Engineer: The target is the gamma subunit of a bacterial 2-oxoacid:ferredoxin oxidoreductase: MHTEIILAGFGGQGVLLIGKLLAYAAMRAGRHVTWMPAYGPEMRGGTCNCTVVLSDRPIGSPISQSPHGAIVLNLPSLDKFEACVRPGGVLVVNTSLIPRLPARGDVTVVAVPANEIAVECGSAKAANMVALGAYLGASGIASLDDVKPIISESFAAKPKLVAVNHEALSRGFALGQETAAALARQ

The starting design is a 69-residue minibinder: QTKEEVLKEFLERLNKKLKFGIKNEKELEKSFKFMEEVDKYVEAVMKVEDIEEMKKMQKEFLKKFFGEQ

This is the structural model for those sequences.
């Protein structure tokens, strides 16, 4: 297995945290991992992004010009990364902040109202977990059981946030699975 | 030269210094925590209107984290 994922959004949306969770999950599964964060120079609000490469083989480069998938949390990130996702890939789009659908008929688009779902789970700050869940559910690269323990460790000092983020991840995961299953029947 | 251009040039320079190839969870956590410091720095410098103050803050950041003058 080899997969390259770009995660992107505004600073403060927890993009780097969900990239870290993927990397931890892969390391604990005995996979090779690279994690390459960057701060985007876009002047309107700036973007934060990271590329995570997961592989059963040693990884030669942390850079991905044609990722297998992307998680985009805001419009500038969609504008920047929509085109580079390879055909047959997975593209998670936070429709709470992105007012248009991707113009890609050749990828699995998971449209997720991540901010609203996060509020329903108990915190608007958990929108990143909803989006991560949607990616996992649609891509199948990791299970809820691979990621939830790492969330528990990350928020150990704040038990209420563990429960909120677990629920947010699960809600996103269900949506991602449903989306992929629906498209596979077409 | 605008404030936004100064910040953009700094971030491009910073991105070139970032390391990759995380070998274990401890290195990943260290890299993650460093990027949290970058986020705090960007928020602070965006509130500054004086470009010379902004450049001074950038120099201090680079000295603190990379030993540059």
């Amino acid at each position: 297995m080899h997969t390259e994922i770009i995660l992107a959004g505004f600073g403060g949306q927890g993009v780097l945290l969900i990239g870290k969770l993927l990397a931890y999950a892969a390391m604990r599964a005995g996979r090779h991992v690279t994690w390459m964060p960057a701060y985007g120079p876009e002047m309107r609000g700036g973007t934060c992004n990271c590329t995570v490469v997961l592989s059963d083989r040693p990884i030669g480069s942390p850079i991905s010009q044609s990722p297998h998938g992307a998680i985009v949390l805001n419009l500038p990130s969609l504008d920047k990364f929509e085109a580079c996702v390879r055909p047959g890939g997975v593209l998670v789009v936070n429709t709470s902040l992105i007012p248009r659908l991707p113009a890609r008929g050749d990828v699995t688009v998971v449209a997720v109202p991540a901010n609203e779902i996060a509020v329903e789970c108990g915190s608007a700050k958990a929108a990143n977990m909803v989006a991560l869940g949607a990616y996992l559910g649609a891509s199948g690269i990791a299970s809820l059981d691979d990621v939830k323990p790492i969330i528990s460790e990350s928020f150990a000092a704040k038990p209420k946030l563990v429960a909120v983020n677990h629920e947010a991840l699960s809600r996103g995961f269900a949506l991602g699975q449903e989306t992929a299953a629906a498209l596979a029947r077409q | 030269q605008t404030k936004e251009e100064v910040l953009k040039e700094f971030l491009e320079r910073l991105n070139k210094k970032l390391k990759f190839g995380i070998k274990n969870e401890k290195e990943l956590e260290k890299s993650f925590k460093f990027m949290e410091e970058v986020d705090k720095y960007v928020e602070a410098v965006m509130k500054v209107e004086d470009i010379e103050e902004m450049k001074k803050m950038q120099k201090e950041f680079l000295k603190k984290f990379f030993g540059e003058q």

Where do they meet?

Analyst: The binder's second helix lies against a helical patch of the target, including L16, K20, Y24 and M27, and against strand residues W35, P37 and Y39. Its first helix reaches target Y39, P41 and M43, and a loop joins the two helices. All structures and binding outcomes here are computed predictions, not measurements.

Engineer: What does E36M do in the second helix?

Analyst: It is expected to enhance affinity. The glutamate has no lasting contact, whereas methionine rests on target L16, probably extending the hydrophobic interface. Binder L14 and L18 also gain contact with target Y39. This mutant becomes the template.

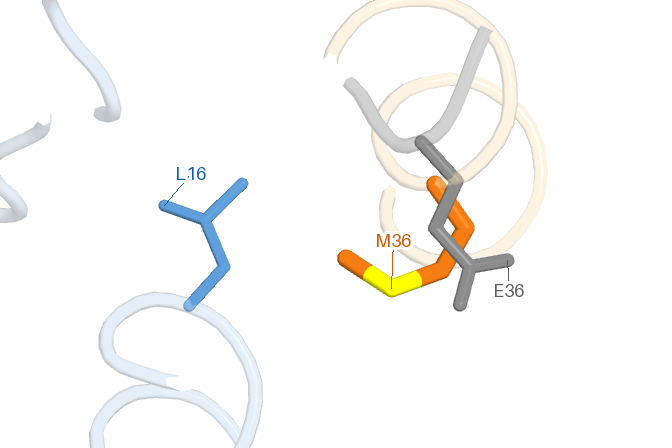
E36M beside target L16, with the old side chain gray, the new one orange and the target's residues blue. These views use one predicted model apiece and draw its polar contacts as dashes; some don't hold up in repeat predictions, and the text doesn't count them.

Engineer: And F32S, a turn earlier?

Analyst: That mutant is far less likely to bind, by the model. Phenylalanine nestles among target L16, L17, K20 and W35. Small, polar serine presumably leaves that space unfilled, and the binder has no reliable placement.

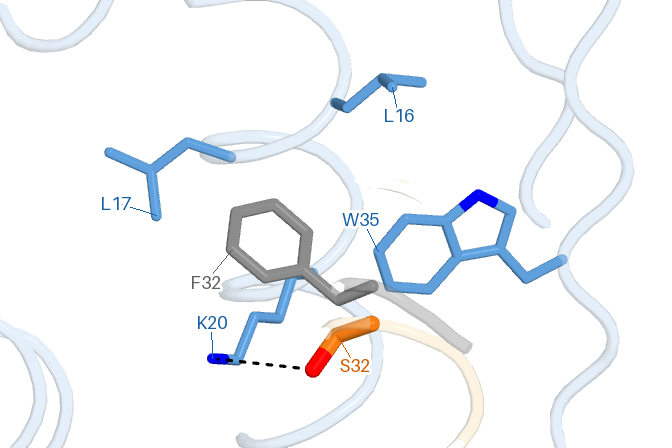
F32S with target L16, L17, K20 and W35.

Engineer: What about F32I?

Analyst: It is predicted to diminish binding sharply, again without a trustworthy pose. Isoleucine is hydrophobic, so the ring's size or flat shape seems to matter too.

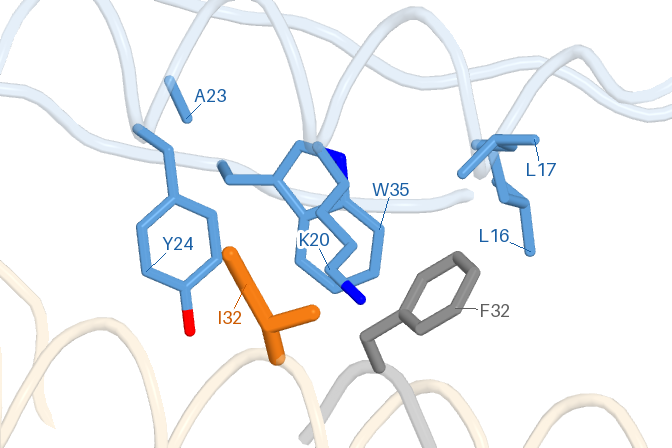
F32I with target L16, L17, K20, A23, Y24 and W35.

Engineer: How does S31Y fare next door?

Analyst: The modelled interaction gets much weaker. Serine only grazes target W35, while tyrosine lies against it and hydrogen-bonds to its backbone. But the binder shifts, and its first helix loses contacts with target A38, Y39 and P41. Making room for the ring may cost more than it returns.

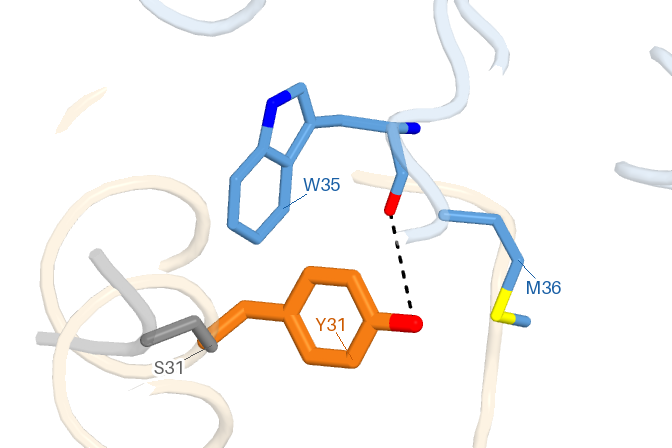
S31Y with target W35 and M36.

Engineer: What happens with L28E, in the same helix?

Analyst: It is predicted to destabilize the complex greatly. Leucine sits among target K20, A23, Y24, M27 and W35. In a shifted pose, glutamate instead hydrogen-bonds to target H32 and the backbone of I59, probably because burying a charge in the leucine's place is costly.

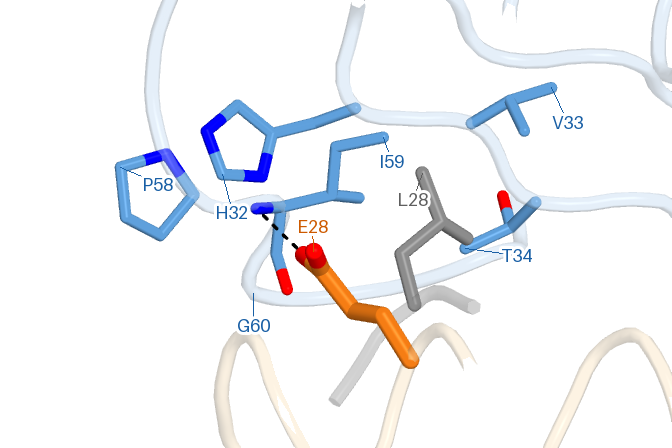
L28E, with the old binder laid onto the new pose, near target H32, V33, T34, P58, I59 and G60.

Engineer: And F32V?

Analyst: This swap is expected to reduce affinity severely, and no dependable pose emerges. Like isoleucine, valine branches close to the backbone and probably cannot span from target L16 to W35 as phenylalanine does.

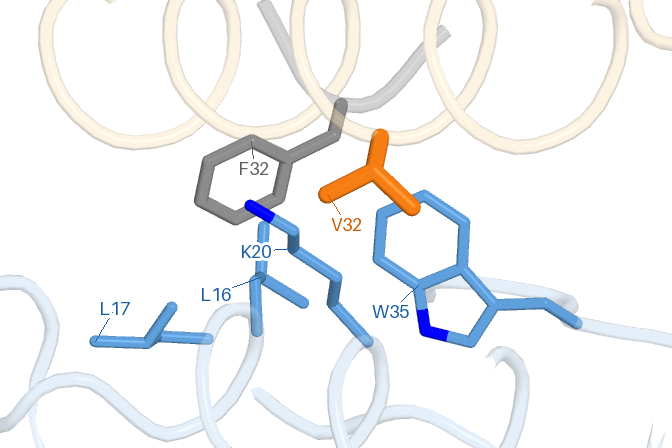
F32V with target L16, L17, K20 and W35.

Engineer: What does I22M do in the binder's loop?

Analyst: Predicted binding stays about the same. Isoleucine brushes target M27 and W35, and methionine settles more fully against W35 with no clear benefit. The template keeps isoleucine.

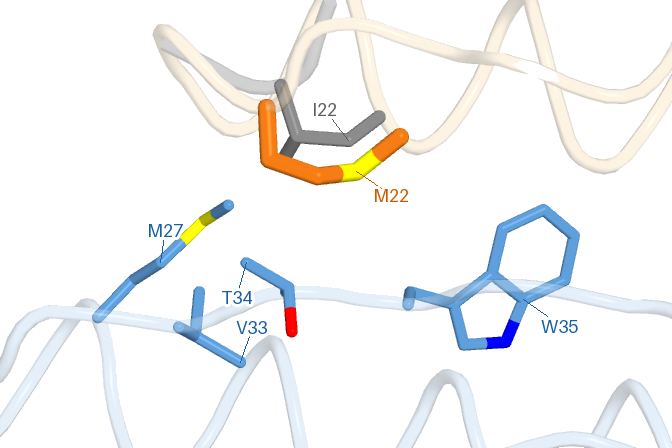
I22M with target M27, V33, T34 and W35.

Engineer: How about V38I in the second helix?

Analyst: The modelled interaction gets weaker. Valine presses against target Y39, but the larger isoleucine only skims it, and binder L18 and V42 lose that ring too. The added carbon may disturb a close fit.

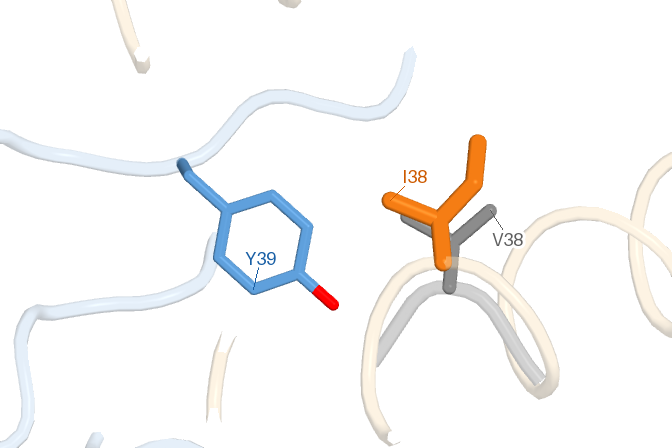
V38I with target Y39.

Engineer: And M46H, farther along?

Analyst: It is predicted to diminish binding. Methionine makes slight contact with target G40, G45 and G46. Histidine meets target M43 and R44 and hydrogen-bonds to the M43 backbone. However, binder N15 loses its hydrogen bond to the target's Y39 backbone, and the first helix gives up some packing, apparently a poor trade.

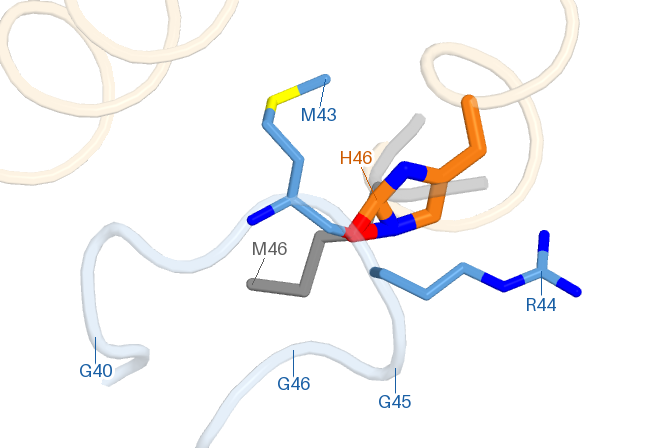
M46H with target G40, M43, R44, G45 and G46.

Engineer: What about the neighboring swap, V45L?

Analyst: It is predicted to boost binding greatly. Neither side chain has steady contact with the target, so the effect looks indirect. Binder L7 now reaches target P41, and binder L11 reaches target G40, suggesting that leucine helps position the first helix. The template now carries E36M+V45L.

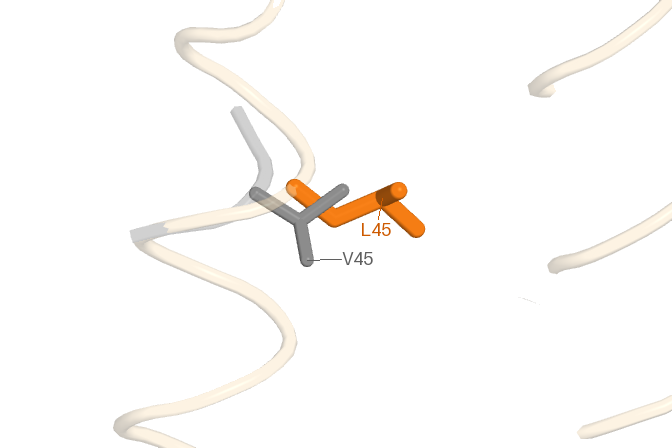
V45L, with no target residue close enough to be drawn.

Engineer: How does L18M fare in the loop?

Analyst: By the model, this mutant is much less likely to bind. Leucine covers target P37 and Y39, while methionine holds neither, and first-helix contacts with target A38, Y39 and G40 are lost. Leucine's branched shape may be what fits here.

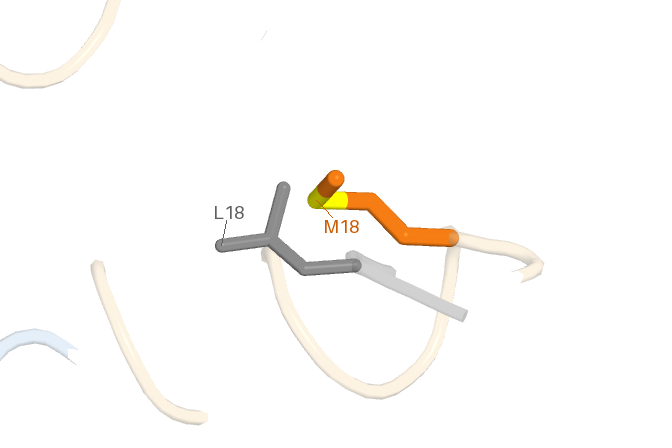
L18M, with the old binder laid onto the new pose and no target residue close enough to be drawn.

Engineer: And E4G, early in the first helix?

Analyst: It is expected to reduce affinity. Contacts don't explain this, since neither residue steadily touches the target in this template. Glycine's flexibility may loosen the helix.

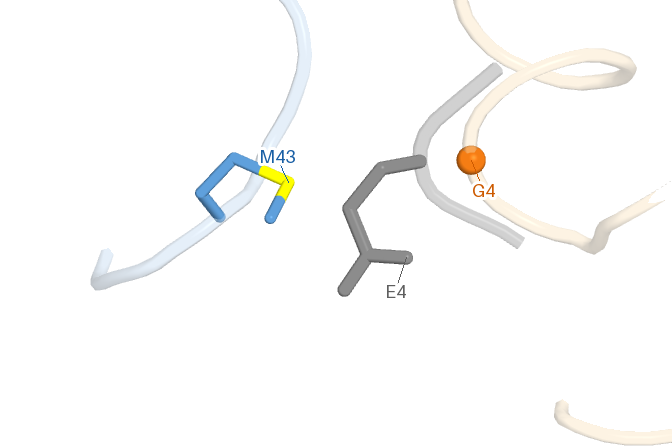
E4G with target M43.

Engineer: What does F32S do on the current template?

Analyst: It is predicted to destabilize the complex, though less drastically than before. Serine keeps target K20 but loses L16, L17 and W35, while binder D39 picks up target L16. V45L seems to cushion the loss of the ring.

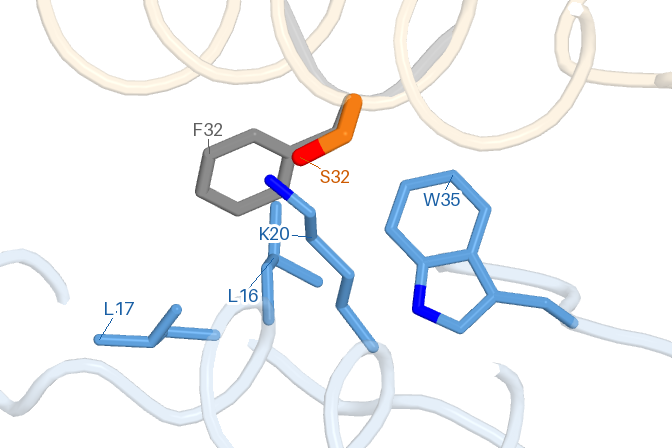
F32S with target L16, L17, K20 and W35.

Engineer: How about V38M?

Analyst: The modelled interaction weakens. Methionine still meets target Y39, but binder L7, L11 and L18 lose target P41, G40 and P37, respectively. Together with V38I, this suggests little room for anything larger than valine.

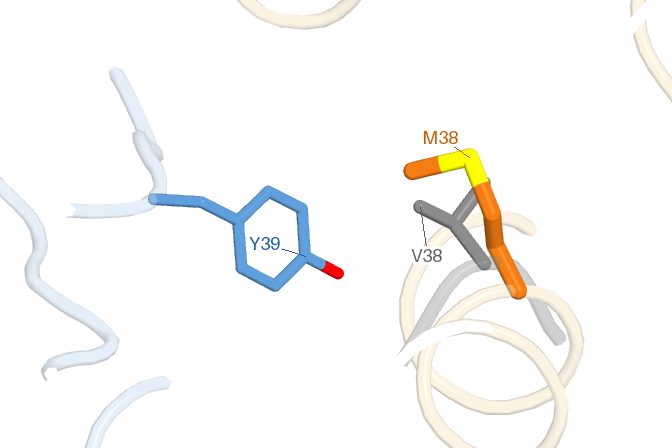
V38M with target Y39.

Engineer: What happens with N15F in the first helix?

Analyst: It is expected to reduce affinity substantially. Asparagine lies against target A38 and hydrogen-bonds to the Y39 backbone. The phenyl ring cannot make that bond, and in a shifted pose it meets target T34 and I59 through P62. The amide probably helps align the helix with the target's strand.

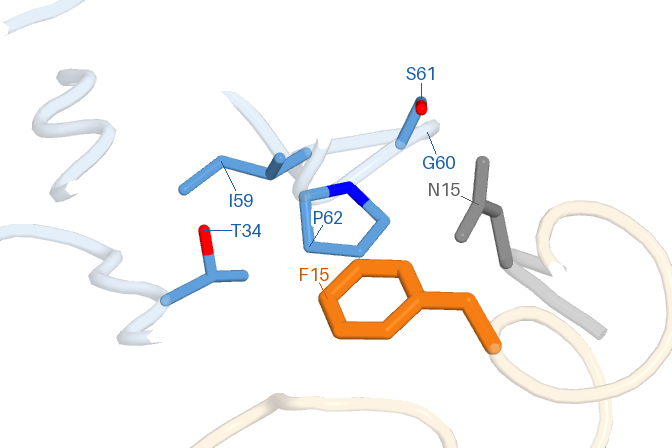
N15F, with the old binder laid onto the new pose, near target T34, I59, G60, S61 and P62.

Engineer: And I22V?

Analyst: The modelled interaction gets far weaker. In this template, isoleucine rests on target M27, whereas valine only brushes M27, V33 and W35. Contacts around target Y39 to P41 are lost as well. Since methionine is tolerated in the earlier template, reach may be what counts.

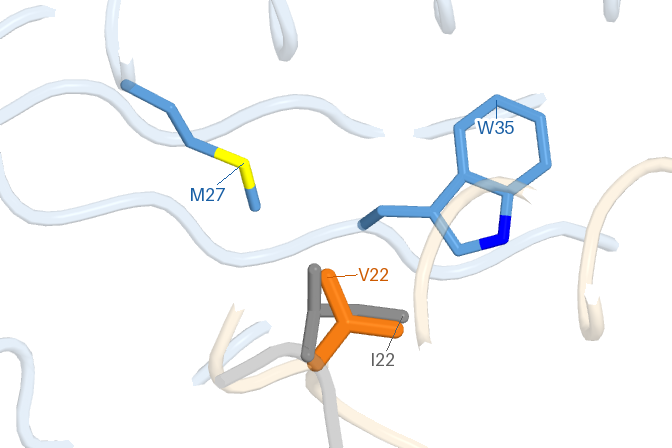
I22V with target M27 and W35.

Engineer: What does L18K do?

Analyst: It is predicted to diminish binding steeply. Lysine gives up leucine's contacts with target P37 and Y39, and the binder adopts a different pose. Charge probably suits those rings poorly, though L18M suggests that losing leucine's shape is damaging enough.

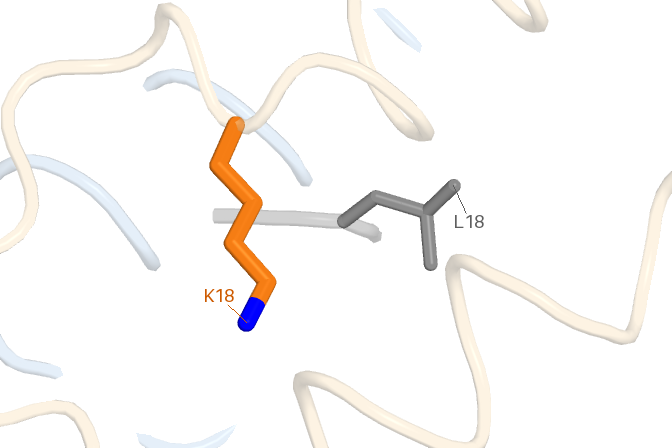
L18K, with the old binder laid onto the new pose and no target residue close enough to be drawn.

Engineer: How about N24H, also in the loop?

Analyst: That mutant is far less likely to bind, by the model, and its placement is uncertain. Asparagine hardly touches target M27, so contacts offer little explanation. It may cap the start of the second helix, a job histidine does less well.

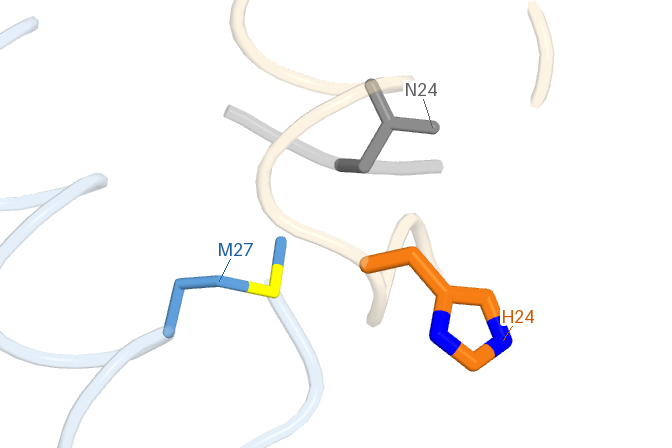
N24H with target M27.

Engineer: Which design comes out best overall?

Analyst: E36M+V45L, which is expected to enhance affinity greatly over the start and has a confidently predicted interface: QTKEEVLKEFLERLNKKLKFGIKNEKELEKSFKFMMEVDKYVEALMKVEDIEEMKKMQKEFLKKFFGEQ

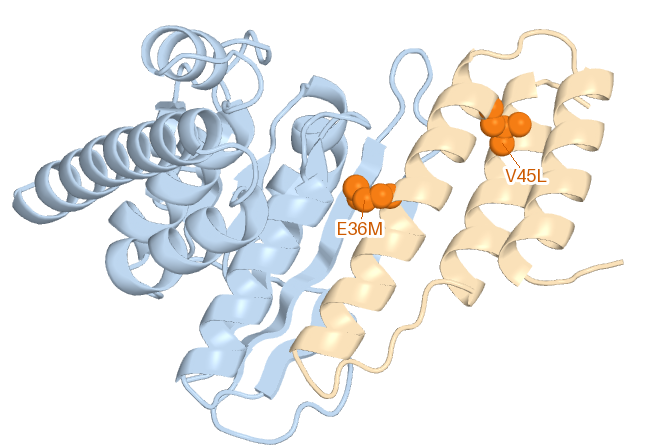
The final complex, with the target pale blue, the binder pale orange and the E36M+V45L side chains as orange spheres.

Engineer: So what does this target want from a binder?

Analyst: The predictions favor closely fitted hydrophobic side chains on two patches. Between the target's helical face and W35, they favor binder leucine at 28, phenylalanine at 32, methionine at 36 and a nonpolar residue longer than valine at 22. At the rim, binder E25 and E29 form modelled salt bridges with target R28 and K20, though no swap tests them.

Along target P37 to P41, where binder L7, L11 and L14 lie, they favor a hydrogen-bonding asparagine at 15, leucine at 18 and a compact valine at 38. With little or no direct contact, binder L45, N24 and E4 are also preferred, perhaps for supporting the fold.

They disfavor a negative charge at 28, smaller residues at 32, long flexible ones at 18 and added bulk at 15, 31 or 38. Even a new hydrogen bond, as in S31Y or M46H, can come with weaker predicted binding when the first helix loses contacts around target Y39.